The surface covered by this nanobody lay on small ribosomal subunit protein uS11 from Pelodictyon phaeoclathratiforme. It consisted mainly of beta strands, together with adjoining loops and a few helical residues, and it presented a mixture of exposed backbone, nonpolar side chains and charged groups.

Target sequence: MATISKKKKKVKVTPEGAVHIKASFNNIMVTITDLQGNTVSWSSAGKNGFKGSKKNTPYASQITSEAAAKEAYDLGMRHVNVFIKGPGAGRDAAIRALQGAGLDVRTIKDITPLPHNGCRPPKRRRV

Starting nanobody: QVQLVESGGGLVQAGGSLRLSCAASGFTFSQALMAWYRQAPGKQRELVAAIAGSGFTNYADFVKGRFTISRGNAKNTVYLQMNSLSVEDTAVYYCATIVDGFSPSEWDYWGQGTQVTVSS

All structures were predicted, and every verdict on binding came from scoring their interfaces, not from measurement. Residues are numbered sequentially along each chain, not by an antibody scheme. Each variant carried one substitution and was ranked against the parent, the best design up to that point.

## Variant 1: G53->N

Binder G53, in CDR2, hydrogen-bonded through its backbone to target T39. Replacing it with asparagine caused a large predicted loss. The complex could no longer be modelled with confidence, so no new contacts could be assigned. Glycine may have allowed a close approach or a backbone shape that asparagine could not.

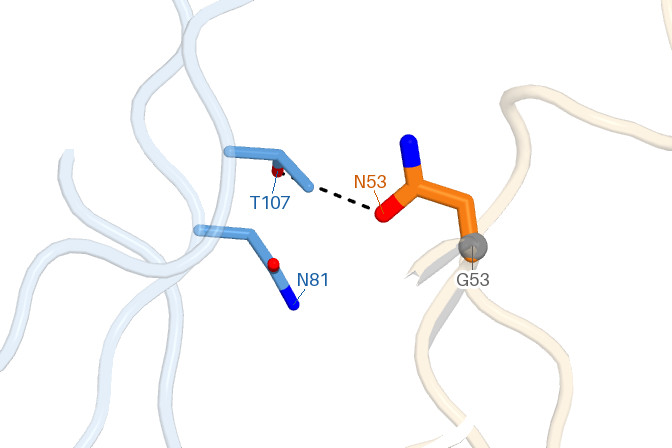
G53->N with target N81 and T107, the old binder overlaid on the new pose; the old side chain is gray, the new one orange and target residues blue. The close-ups each come from a single predicted structure, whose polar contacts are dashed; the description keeps to bonds found in a majority of the models.

## Variant 2: G53->Q

Glutamine, a longer amide, replaced the same glycine beside target T39. Predicted affinity decreased sharply, and again no reliable placement emerged. Extra reach and flexibility apparently did not make a side chain easier to accommodate.

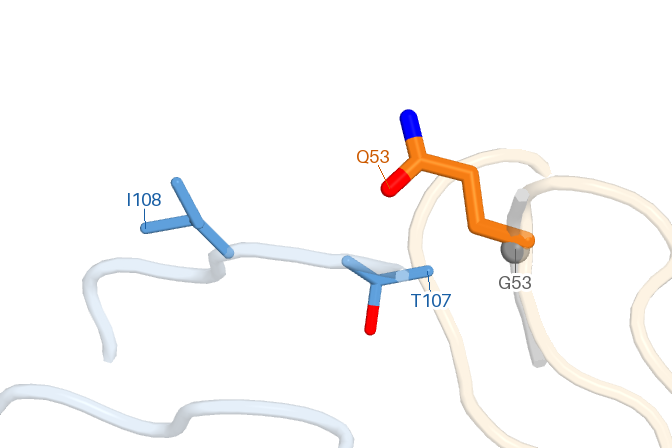
G53->Q in overlay, with target T107 and I108.

## Variant 3: Q31->T

In CDR1, binder Q31 hydrogen-bonded to the backbone of target Q36, lay against G37 and N38, and bonded through its own backbone to T39. The threonine variant underperformed in silico. It kept the other contacts at this position but lost the Q36 bond, and the pose shifted. Threonine was probably too short to span that gap.

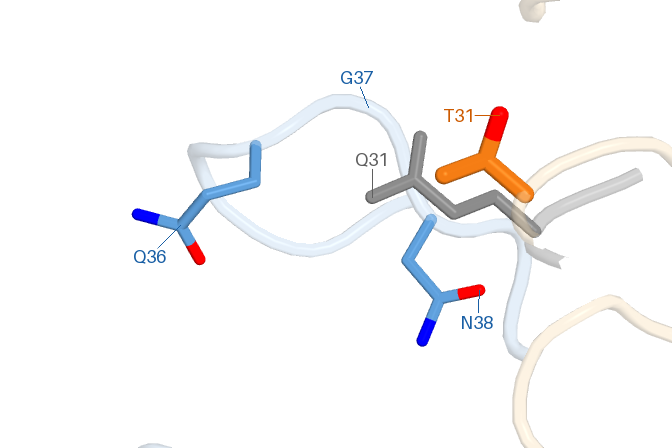
Q31->T with target Q36, G37 and N38.

## Variant 4: E106->D

Binder E106, in CDR3, hydrogen-bonded to target N27 and S44 and touched M29. With aspartate, the design was expected to be a weaker binder. The nanobody moved, and D106 formed a salt bridge with target K22 instead. Since the charge was unchanged, glutamate's extra length likely mattered for reaching its polar partners.

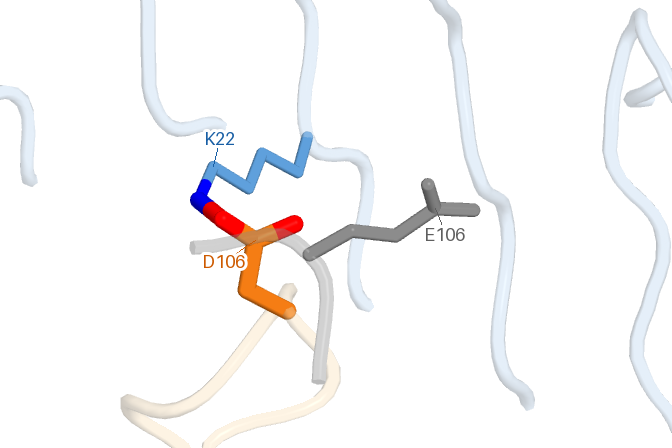
E106->D in overlay, with target K22.

## Variant 5: G53->S

Serine put a small side chain on the binder glycine bonded to target T39. The result was a predicted loss, though milder than with the amides. S53 kept the backbone bonds and added a hydrogen bond to T39, but the pose shifted and binder E106 lost its bond to target S44. The trend suggested that position 53 had little room to spare.

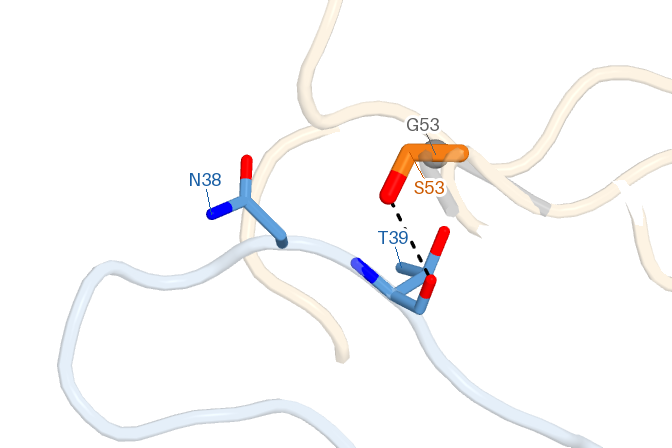
G53->S with target N38 and T39.

## Variant 6: F56->R

Binder F56, in CDR2, rested against E71 on a target helix. Arginine left predicted affinity about the same. In a shifted pose, R56 formed a salt bridge with E71 and touched target L75, but also approached the positively charged target K9. Attraction may have been offset by that repulsion or by the cost of stripping water from the charges.

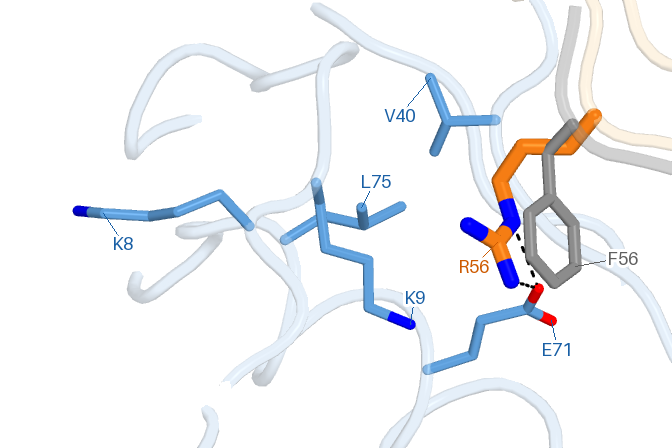
F56->R with target K9, E71 and L75.

## Variant 7: S54->V

Binder S54 met the target through a backbone-to-backbone hydrogen bond with T39. Valine brought a predicted gain, and this variant became the parent. V54 preserved the bond and nestled against target V11, T39 and V40. Its branched, nonpolar side chain probably suited this hydrophobic patch better than a hydroxyl group did.

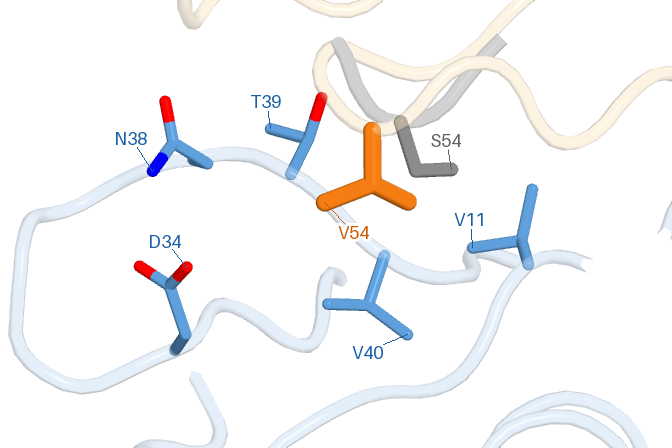
S54->V with target V11, T39 and V40.

## Variant 8: T57->Y

Binder T57, in CDR2, had no consistent contact with the target. When tyrosine took its place, predicted affinity decreased. Y57 lay against target K7 and K9, while binder F56 lost target L75 and binder N58 lost its hydrogen bond to target W42. Contacts with a lysine-rich loop seemed a poor exchange for those with a helix and a strand.

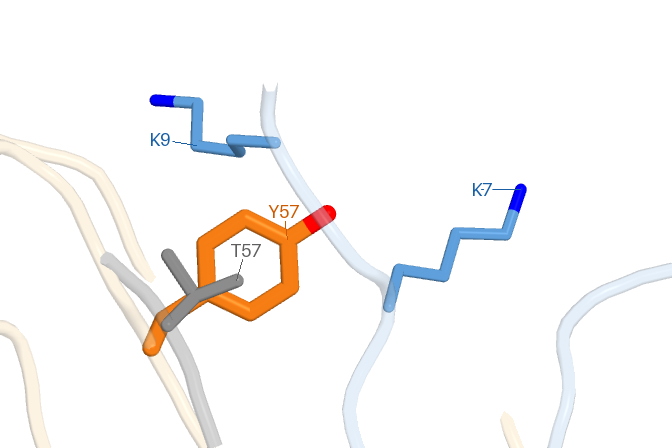
T57->Y with target K7 and K9.

## Variant 9: V54->N

Asparagine replaced the binder valine that touched target V11, T39 and V40. This variant underperformed heavily in silico. N54 retained the T39 backbone bond and the V40 contact, but packing against V11 and T39 disappeared and the pose moved. As with serine, a polar side chain appeared ill suited to this patch.

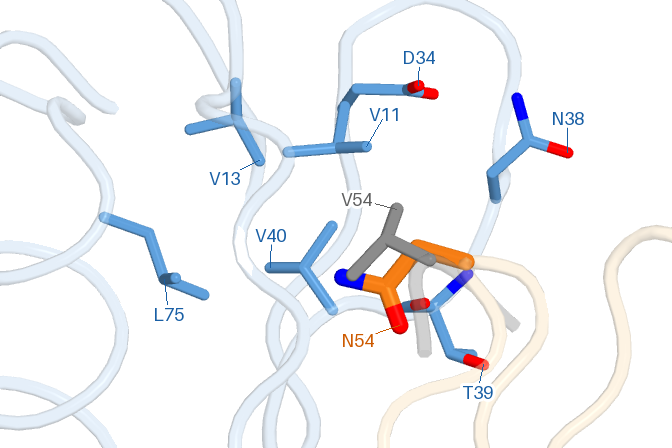
V54->N with target V11, V13, T39 and V40.

## Variant 10: F56->R

Arginine was tried again in the V54 parent, where binder F56 touched target E71 and L75. Predicted affinity was essentially unchanged, and phenylalanine stayed. R56 paired with the E71 charge but gave up L75. In both backgrounds, a salt bridge seemed to be worth about as much as aromatic packing.

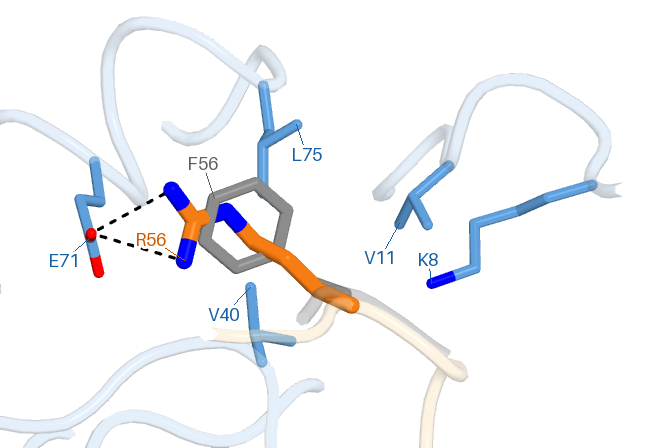
F56->R with target K8, E71 and L75.

## Variant 11: D100->H

Binder D100, in CDR3, only grazed target K85. Histidine produced a predicted loss. H100 settled against target H20, T31, T33 and T39, but the nanobody shifted, separating binder F56 from target L75 and breaking the bond from binder E106 to target S44. The ring may have gained its contacts at the expense of the wider fit.

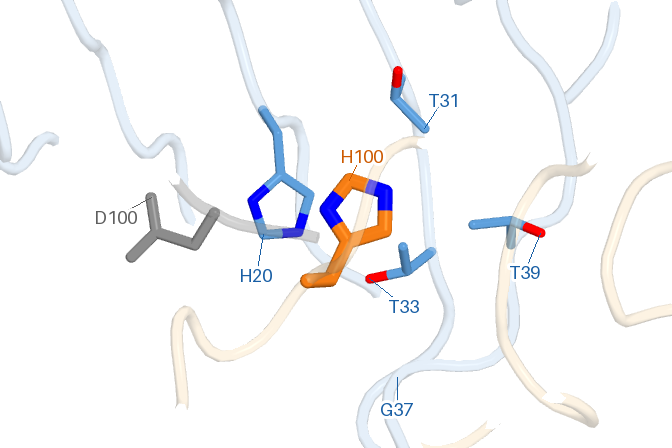
D100->H in overlay, with target H20, T31, T33 and T39.

## Variant 12: G53->N

Binder G53, still bonded to target T39, was changed to asparagine with V54 now beside it. Predicted affinity fell steeply, and the model yielded no trustworthy binding arrangement. Better packing next door apparently did not relax the preference for glycine.

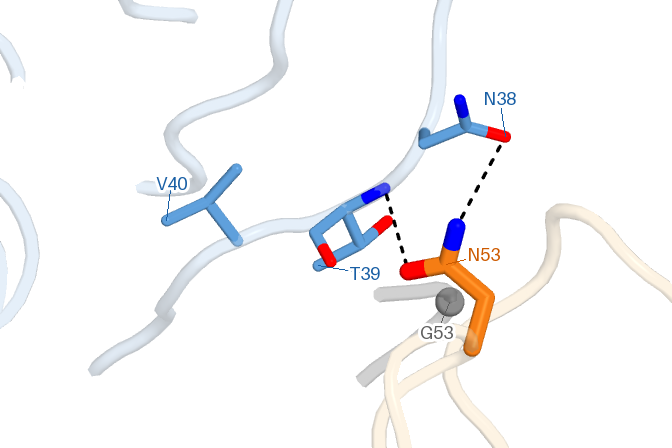
G53->N with target N38, T39 and V40.

## Variant 13: Q31->N

Asparagine shortened binder Q31, which reached the backbone of target Q36, by one methylene group. The variant was expected to bind more weakly than the parent. N31 still contacted target G37, N38 and T39 but missed Q36, and binder L33 lost its backbone bond to T39. Together with the threonine result, this pointed to a need for length as well as polarity.

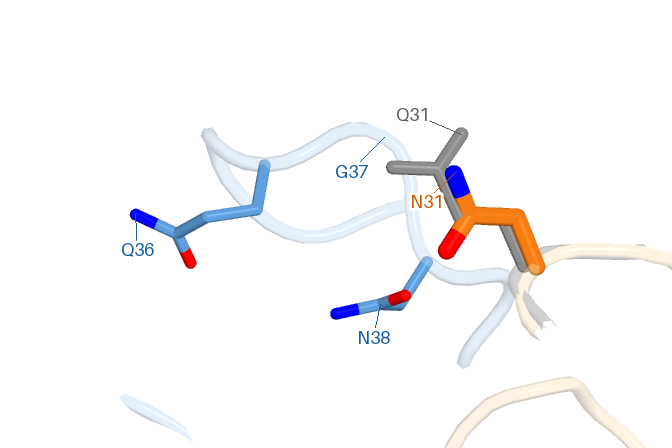
Q31->N with target Q36, G37 and N38.

## Variant 14: G55->M

Binder G55, in CDR2, made only glancing contact with target V11. Methionine led to a large predicted loss. With no dependable pose, contacts could not explain the result. One possibility is that the CDR2 turn needed backbone angles that glycine adopts most easily.

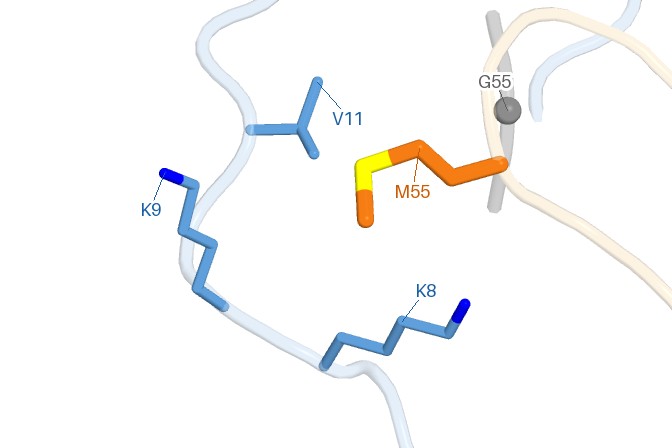
G55->M with target K8, K9 and V11.

## Variant 15: P104->D

Binder P104, in CDR3, lightly brushed target S24 and N27. The aspartate variant outperformed the parent in silico and replaced it. The D104 backbone hydrogen-bonded to S24, and binder S103 gained a hydrogen bond to target K22. Removing proline frees a backbone NH and loosens the chain, which may have mattered more than the added charge.

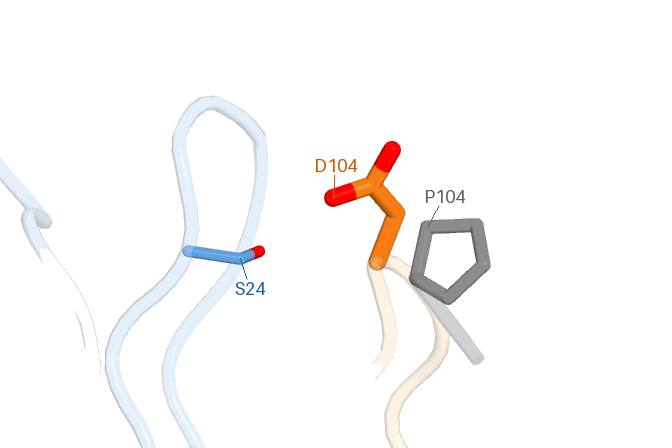
P104->D with target S24.

## Variant 16: S105->Q

Binder S105 used its backbone to hydrogen-bond to target K22. With glutamine there, predicted affinity decreased. That bond survived, but the pose changed: binder S103 lost its newly acquired bond to K22, and binder F56 left target E71. The larger side chain probably disturbed how CDR3 sat while adding no contact of its own.

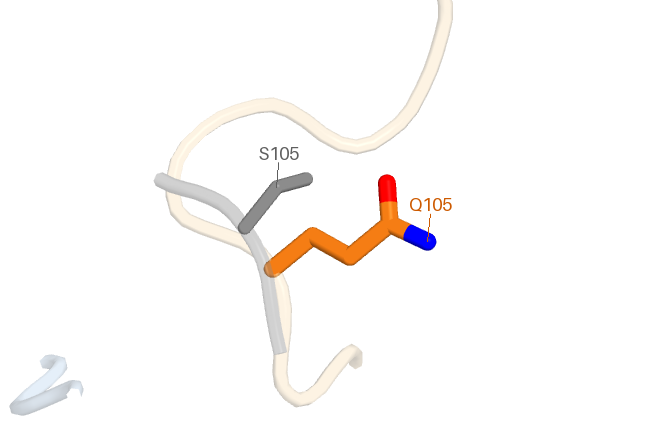
S105->Q, with the old binder overlaid on the new pose.

## Variant 17: G101->P

Binder G101, in CDR3, had marginal contact with target K22 and K85. Proline gave a slight predicted gain and was kept. P101 pressed against target H20 and made a backbone hydrogen bond to K22, while binder F102 gained contacts with target H20 and F83. Proline may have steadied the loop, with the lost salt bridge between binder D108 and target K22 perhaps limiting the benefit.

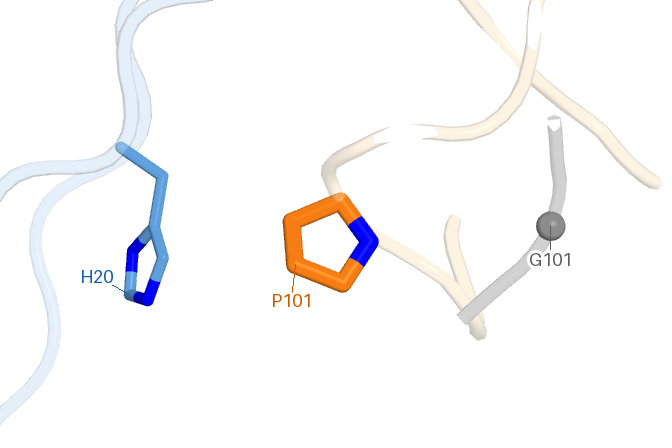
G101->P in overlay, with target H20.

## What the target wants from a binder

The best design combined S54->V, P104->D and G101->P, and was expected to be a much stronger binder than the starting nanobody. Its interface was modelled with confidence.

Best design: QVQLVESGGGLVQAGGSLRLSCAASGFTFSQALMAWYRQAPGKQRELVAAIAGVGFTNYADFVKGRFTISRGNAKNTVYLQMNSLSVEDTAVYYCATIVDPFSDSEWDYWGQGTQVTVSS

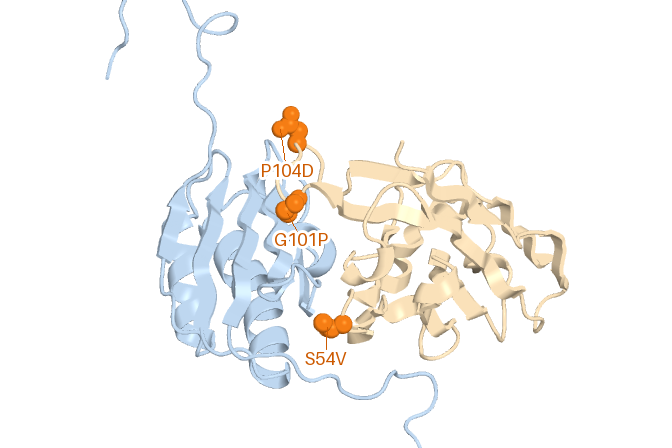
The whole final complex, with the target pale blue, the binder pale orange and the side chains that differ from the start as orange spheres.

The predictions favored a close backbone fit around target T39, supplied by binder positions 31, 33, 53 and 54. They preferred a glutamine at 31, long enough to reach target Q36, glycines at 53 and 55, and a nonpolar valine at 54 against target V11, V13 and V40. Binder position 56 accepted either phenylalanine or arginine opposite target E71. Target W42 was surrounded by binder L33, L47, A50, N58 and W107, although none of these was varied.

In CDR3, the predictions favored proline at 101, with F102 lying against target H20 and F83, aspartate over proline at 104, and a small serine at 105. Several backbone groups of this loop converged on target K22, while the long acidic side chain at 106 reached target N27 and S44.

The predictions disfavored side chains at binder positions 53 and 55, polar residues at 54, shorter residues at 31 and 106, and the bulkier replacements tried at 57, 100 and 105. New local contacts often failed to bring a predicted gain when established ones were lost elsewhere.